Side-chain substitutions in a nanobody directed at peanut conglutin

The target was conglutin, a seed storage protein of the peanut, Arachis hypogaea.

Target sequence: MRRERGRQGDSSSCERQVDRVNLKPCEQHIMQRIMGEQEQYDSYDIRSTRSSDQQQRCCDELNEMENTQRCMCEALQQIMENQCDRLQDRQMVQQFKRELMNLPQQCNFRAPQRCDLDVSGGRC

Starting nanobody sequence: EVQLVESGGGLVQPGRSLTLSCAASGFTISSRIMGWYRQAPGKQRELVAAILGDYAIYADSVKGRFTISRDNAKNSIYLQMNSLRPEDTALYYCAARALGGRETYWGQGTQVTVSS

The predicted pose of the binder on its target:
């Protein structure tokens, strides 16, 4: 309660940096990877679903932060929070977390050490 | 026994609409990536649309015209196809995939033919 009202402007600036970027391309990219990750698909339209475009847009948004490497864990936590209530299945939650932890390397960042993605009170 | 049964295909004129249905049995669709694929004669099978939770993705060729949906209570997914074109003519398949698994279950397909 009190922490929620006091967050504006009082963090180490990672909360502000994350709030200023558009994380939706990252959310879409991860969902597209989960849904379109198929080595057995014989369809050219998998490539035309624009999944590669969303990865680049995600990486570009993350790079808009002043200190992306330092704030990466908070960015990943916010992405998880944004999707937590929309994931209706525990297997989907775990798959999303796995793909989310792969995201930094896809954008040429180092994976954050000990980043806890159990958000929303551990419901996710 | 896992089954996917498509229905709703047929012959329609260009510009018309058609709704495909896929009823699943032997598993609960809420824990699966559900999708529609199509294959025209002489062509490779292609993804049309897929849905997981609240997220849907579409092939560029159908975006804005087709809508995938699911009804967990009926254990079914649907494909609303609007503004149909002759190039939408294909055998449409329902598919289901477990998260983290490599198994894909396919239906028998339902034919959609768009012709004057």
């Amino acid at each position: 309660m009190r922490r929620e009202r006091g967050r504006q402007g009082d963090s180490s600036s990672c909360e502000r940096q994350v709030d200023r970027v558009n994380l939706k391309p990252c959310e879409q990219h991860i969902m597209q990877r989960i849904m379109g990750e198929q080595e057995q698909y014989d369809s050219y339209d998998i490539r035309s679903t624009r999944s590669s475009d969303q990865q680049q847009r995600c990486c570009d948004e993350l790079n808009e932060m002043e200190n992306t490497q330092r704030c990466m864990c908070e960015a990943l936590q916010q992405i998880m929070e944004n999707q937590c209530d929309r994931l209706q299945d525990r297997q989907m939650v775990q798959q999303f977390k796995r793909e989310l932890m792969n995201l930094p390397q896809q954008c040429n960042f180092r994976a954050p050490q000990r980043c806890d993605l159990d958000v929303s009170g551990g419901r996710c | 026994e896992v089954q996917l049964v498509e229905s709703g295909g047929g012959l329609v004129q260009p510009g018309r609409s058609l709704t495909l249905s896929c009823a699943a049995s032997g598993f609960t669709i809420s824990s699966r990536i559900m999708g529609w694929y199509r294959q025209a004669p002489g062509k490779q099978r292609e993804l049309v649309a897929a849905i997981l939770g609240d997220y849907a993705i579409y092939a560029d060729s159908v975006k804005g015209r087709f809508t995938i949906s699911r009804d967990n209570a009926k254990n079914s997914i649907y494909l609303q196809m609007n503004s149909l074109r002759p190039e939408d003519t294909a055998l449409y398949y329902c598919a289901a995939r477990a998260l983290g698994g490599r198994e894909t279950y396919w239906g028998q397909g339902t034919q959609v033919t768009v012709s004057s």

The site was largely helical, comprising target residues Met31, Gln32, Ile34 to Glu39, Arg50, Gln83, Arg86, Gln91, Met92 and Gln95, with Leu87 and Asp89 in a loop. All structures and outcomes described here were computed, and none was measured experimentally. Each candidate was built on, and compared with, the best design so far, termed the template. The starting nanobody could not be placed reliably on the target. Numbering is sequential along each chain and follows no antibody convention.

1. With G53A and I57L, predicted binding rose slightly. In the binder's CDR2, Leu57 rested against target Gln32 and Met35, while Ala53 grazed target Arg86. Leucine plausibly suited the nonpolar methionine side chain, although neither substitution was tested alone. This candidate became the template.

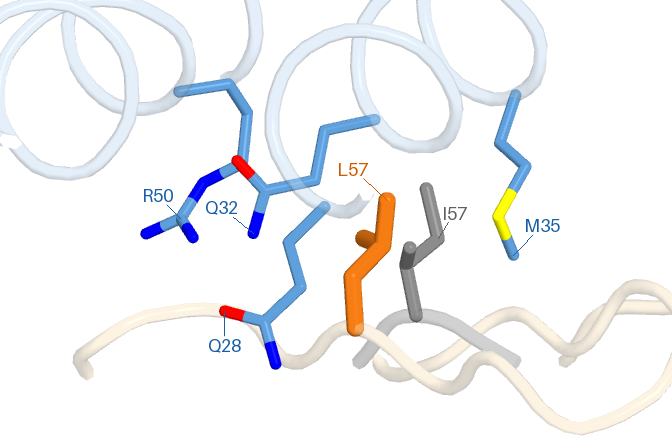
I57L beside target Gln32 and Met35, with the old side chain gray, the new one orange and target residues blue. In every panel, a dashed line is a polar contact in that particular model; some don't hold up in repeat predictions, and the text doesn't count them.

2. For D54Q with L57W, the computed result was a loss of binding. Binder Asp54 had brushed target Arg86, and Leu57 had lain against Gln32 and Met35, but no dependable placement now emerged. Tryptophan may have been too bulky there. The template was retained.

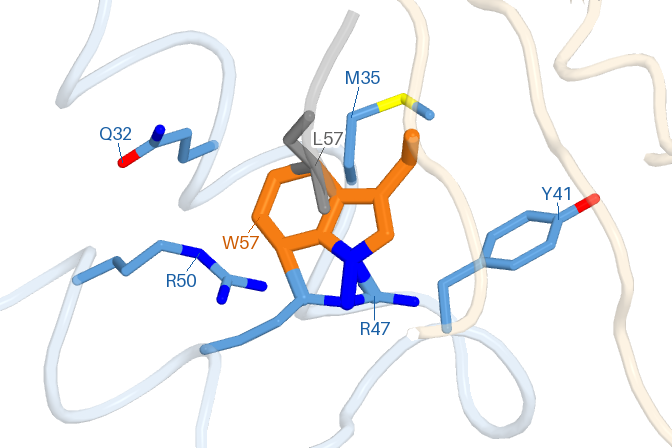
L57W with target Gln32, Met35 and Arg50.

3. The verdict on A50Y with R102Q was slightly reduced predicted binding. Binder Ala50 and Arg102 had made marginal contact with target Met35 and Tyr41, respectively. The candidate's position was too uncertain for contacts to explain the decline, and it was set aside.

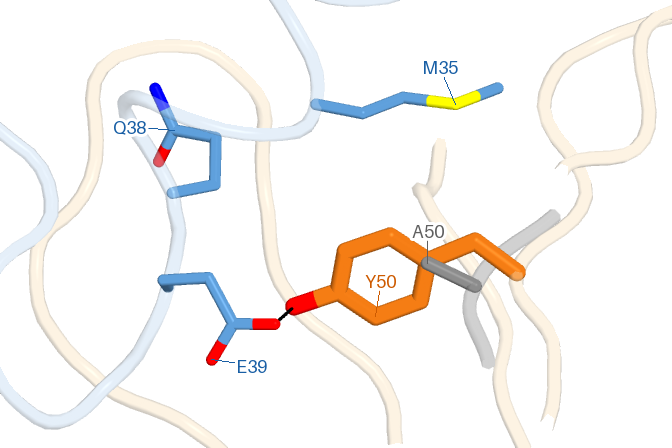
A50Y with target Met35, Gln38 and Glu39.

4. L99V and R102T in CDR3 were expected to raise affinity. Binder Leu99 had packed against target Gln91 and Met92, whereas Val99 met Ile34, Met92 and Gln95. Thr102 gave up the arginine's faint contact with target Tyr41. The more hydrophobic surroundings of position 99 may have helped, and both substitutions entered the template.

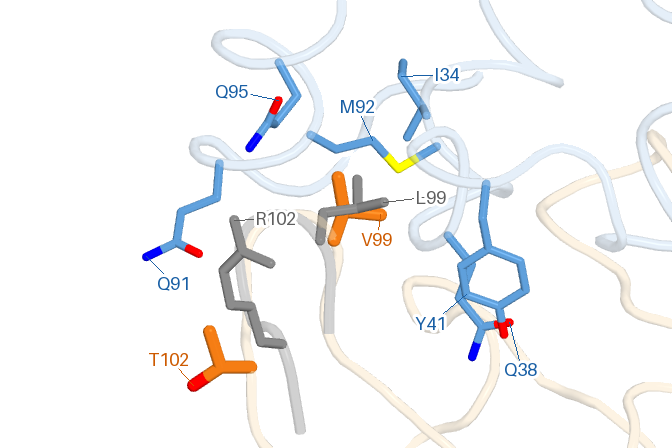
L99V and R102T with target Ile34, Tyr41, Met92 and Gln95.

5. S31N with T102R made for essentially unchanged modelled binding. Binder Asn31 hydrogen-bonded to target Asp89, which serine had only skimmed, and Arg102 leaned on target Tyr41. Other contacts formed, but binder Leu47 left target Ile46. The additions brought no net benefit, and the template stood.

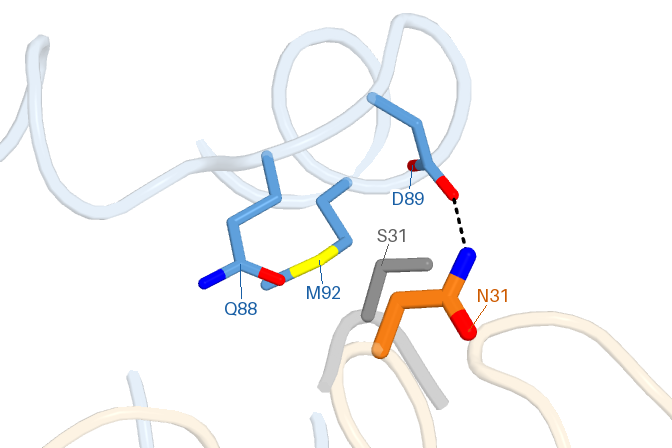
S31N with target Gln88, Asp89 and Met92.

6. With R32K, D54S, G101S and T102R in place, the target was predicted to be engaged about as well as by the template. In a shifted pose, binder Ser54 replaced the aspartate's salt bridge to target Arg86 with a hydrogen bond, while Arg102 formed a possibly compensating salt bridge with target Glu39. Binder Lys32 and Ser101 made no lasting contact. The candidate was not adopted.

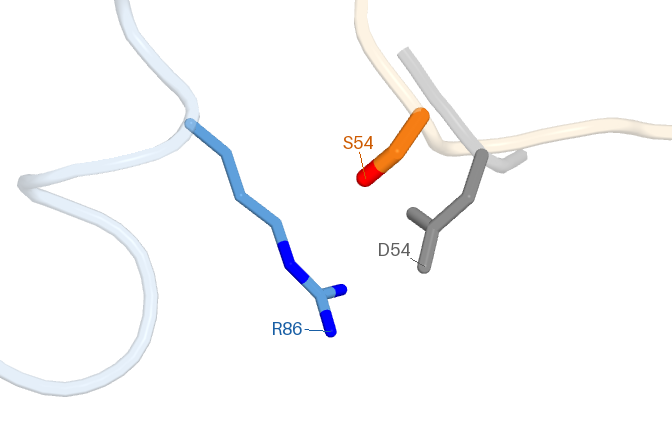
D54S with target Arg86.

7. With D54S, A56I, V99I and T102R, predicted binding rose greatly. Binder Ser54 exchanged the salt bridge to target Arg86 for hydrogen bonding that also involved backbone. Ile99 lay against target Gln91, Met92 and Gln95, giving up valine's contact with Ile34, while Ile56 and Arg102 just reached target Met35 and Gln38, respectively. As the pose shifted, binder Ala53 gained packing against target Met92, and Tyr55 against Met35 and Leu87. Since D54S and T102R had appeared in the preceding, neutral candidate, the isoleucines may have mattered, but neither was isolated. All four substitutions passed into the template.

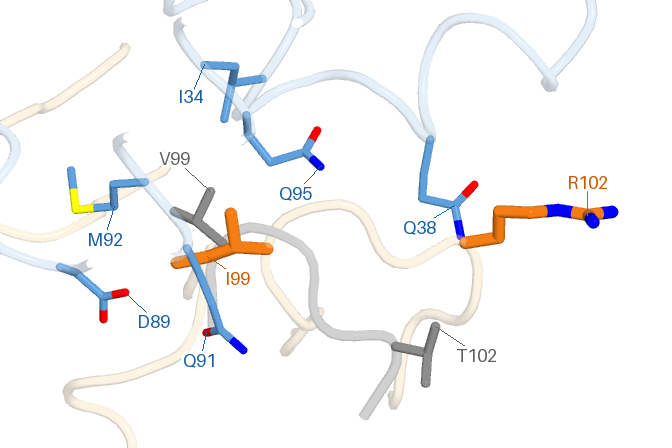
V99I and T102R with target Gln38, Gln91, Met92 and Gln95.

8. For S54Q with I99V, the computed result was a large loss of binding. Binder Gln54 lay against target Arg86 without serine's hydrogen bonds, and the shorter Val99 no longer reached target Gln91. Binder Ala53 also lost its packing against target Met92, and Tyr55 against Gln83 and Leu87, suggesting a looser fit of CDR2. The template was kept.

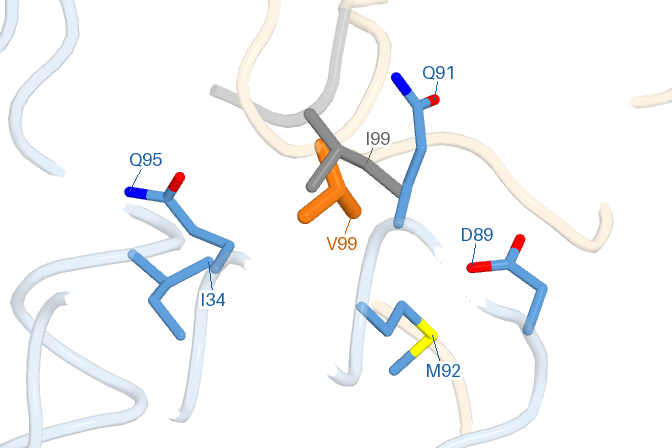
I99V with target Gln91, Met92 and Gln95.

9. The verdict on S54R with I99V was sharply reduced predicted binding. Binder Arg54 replaced hydrogen bonding to target Arg86 with a close, probably repulsive, approach of positive charges. Val99 again missed target Gln91, and binder Ala53 and Tyr55 parted from target Met92. Neither substitution was carried forward.

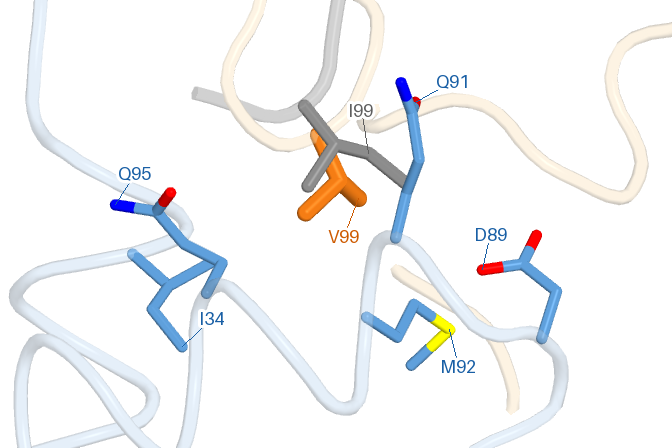
I99V with target Ile34, Gln91, Met92 and Gln95.

10. L52W, Y55M, R97T and T104N were expected to leave affinity roughly intact. The nanobody, however, adopted a different pose. Its residues 52 and 55 left target Met35 and Met92, with Trp52 settling around Pro104 and Ala111, and Met55 around Met101 and Leu117. Binder residues 97 and 104 moved from target Gln38 to Arg98, to which Thr97 hydrogen-bonded. Parity therefore said little about tolerance at the original site, and the template remained.

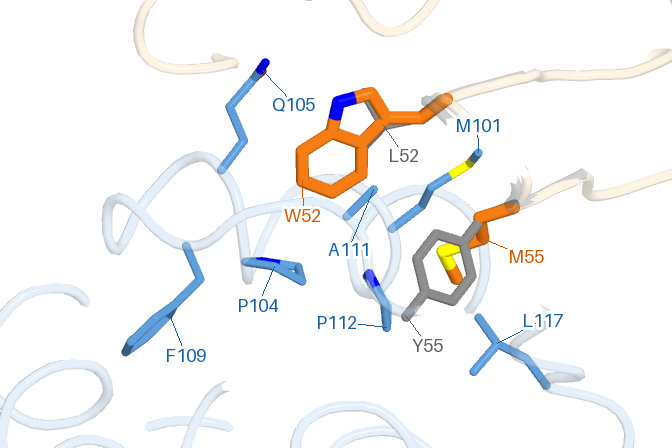
Y55M and L52W with target Met101, Pro104, Ala111 and Leu117, the old binder overlaid on the new pose.

11. I99Q with R102N made for much weaker modelled binding. Where binder Ile99 had packed against target Gln91, Met92 and Gln95, Gln99 merely brushed Gln88 and Asp89. Asn102 hydrogen-bonded to target Gln91, but the pose shifted and binder Leu52 and Ala53 lost Met92. A polar residue at 99 may have suited this patch poorly. The candidate was discarded.

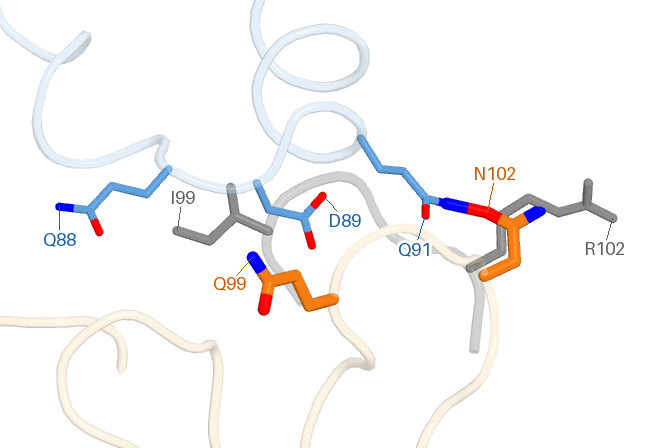
I99Q and R102N with target Gln88, Asp89 and Gln91, the old binder overlaid on the new pose.

12. With R97M and T104Y in place, the target was predicted to be engaged far less well. Binder Arg97 had hydrogen-bonded to the backbone of target Ile34 and Met35 and formed a salt bridge with Glu37, while Thr104 had hydrogen-bonded to Gln38. No reliable pose remained. Methionine's lack of charge and of side-chain hydrogen-bond donors was a plausible cause, as was tyrosine's bulk. The template was unchanged.

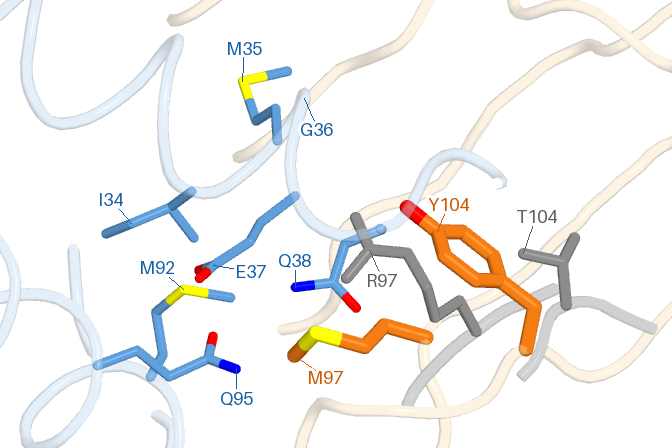
R97M and T104Y with target Ile34, Met35, Glu37 and Gln38.

13. With Y55W and I99V, predicted binding fell. Binder Trp55 preserved tyrosine's hydrogen bond to target Gln83 and additionally reached Ile34 and Phe96, while Val99 kept isoleucine's partners. The pose shifted, however, and the backbone hydrogen bond between binder Ser54 and target Arg86 disappeared. The larger ring may have fitted less well despite its reach, and the template was retained.

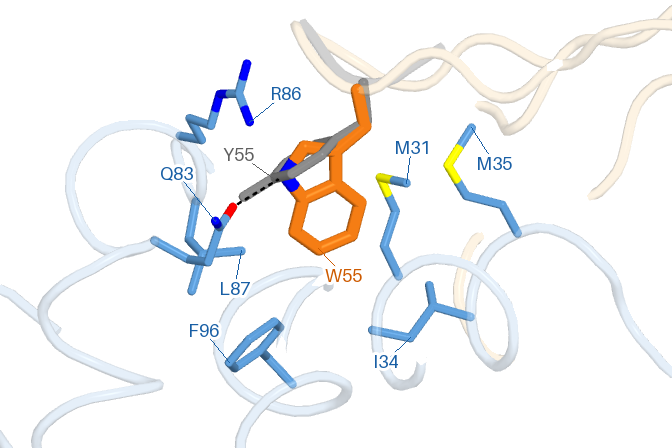
Y55W with target Ile34, Gln83, Arg86 and Phe96.

14. For S30I, Y55W, I56L and R102T, the computed result was a loss of binding. Binder Trp55 again reached target Ile34 and Phe96, while binder Ile33 lost its contact with Ile34. Leu56 lightly touched target Met31 as well as Met35, and Ile30 and Thr102 had no stable partners. The contacts offered no clear explanation, and the candidate was dropped.

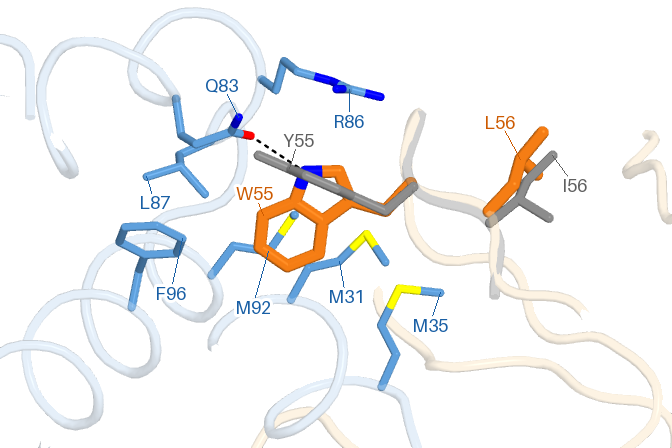
Y55W and I56L with target Met31, Met35, Met92 and Phe96.

15. The verdict on Y55W, I56L, I99V and R102T was reduced predicted binding. In a shifted pose, binder Trp55 gained target Ile34 and Phe96 but lost Arg86, and Val99 added a backbone hydrogen bond to target Gln91. Leu56 and Thr102 made only glancing contacts, and binder Ile33 again left target Ile34. Every Trp55 candidate had fared worse, implicating tryptophan without isolating it. The template stood.

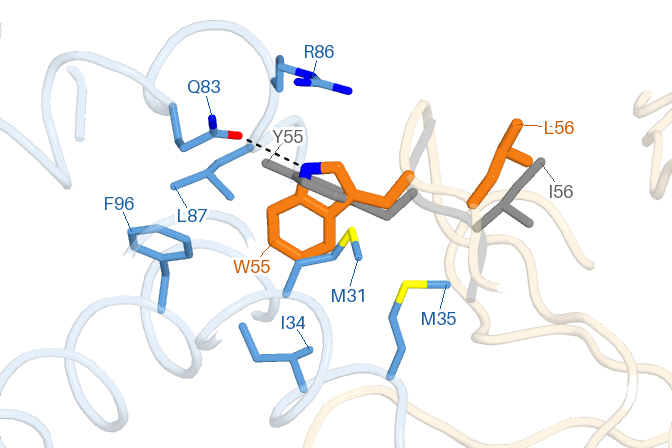
Y55W and I56L with target Met31, Ile34, Met35 and Phe96.

Candidate 7 was the best overall, with predicted binding far above that of the start and an interface modelled with moderate confidence. It carried G53A, D54S, A56I, I57L and L99I, position 102 having returned to arginine.

Final sequence: EVQLVESGGGLVQPGRSLTLSCAASGFTISSRIMGWYRQAPGKQRELVAAILASYILYADSVKGRFTISRDNAKNSIYLQMNSLRPEDTALYYCAARAIGGRETYWGQGTQVTVSS

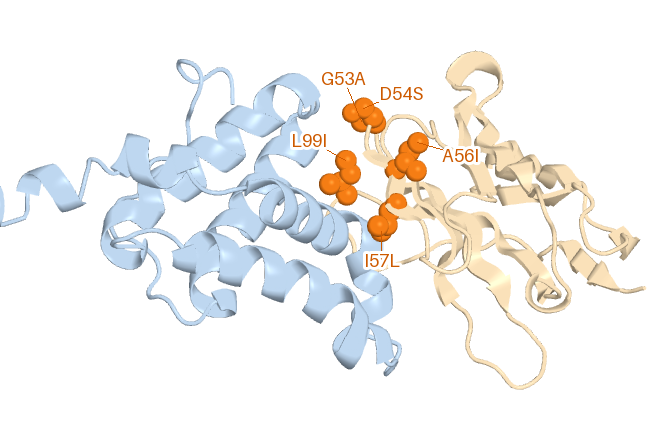
The final complex, with the target pale blue, the binder pale orange and side chains differing from the start as orange spheres.

Because substitutions were always combined, preferences at single positions remained inferences. The predictions favored nonpolar cover for target Met35 and Met92, supplied by binder Ile33, Leu52, Ala53, Leu57 and Ile99, together with Tyr55, which also hydrogen-bonded to target Gln83. Around this core they favored a small hydrogen-bonding serine at binder position 54 for target Arg86, arginine at 97 for Glu37 and the nearby backbone, and threonine at 104 for Gln38. In the binder's framework, Tyr37 and Leu47 lay against target Glu39, and Asp60 paired with target Arg50, although these were never varied. The predictions disfavored candidates with glutamine or arginine at 54, tryptophan at 55 or 57, valine or glutamine in place of Ile99, or methionine at 97 combined with tyrosine at 104.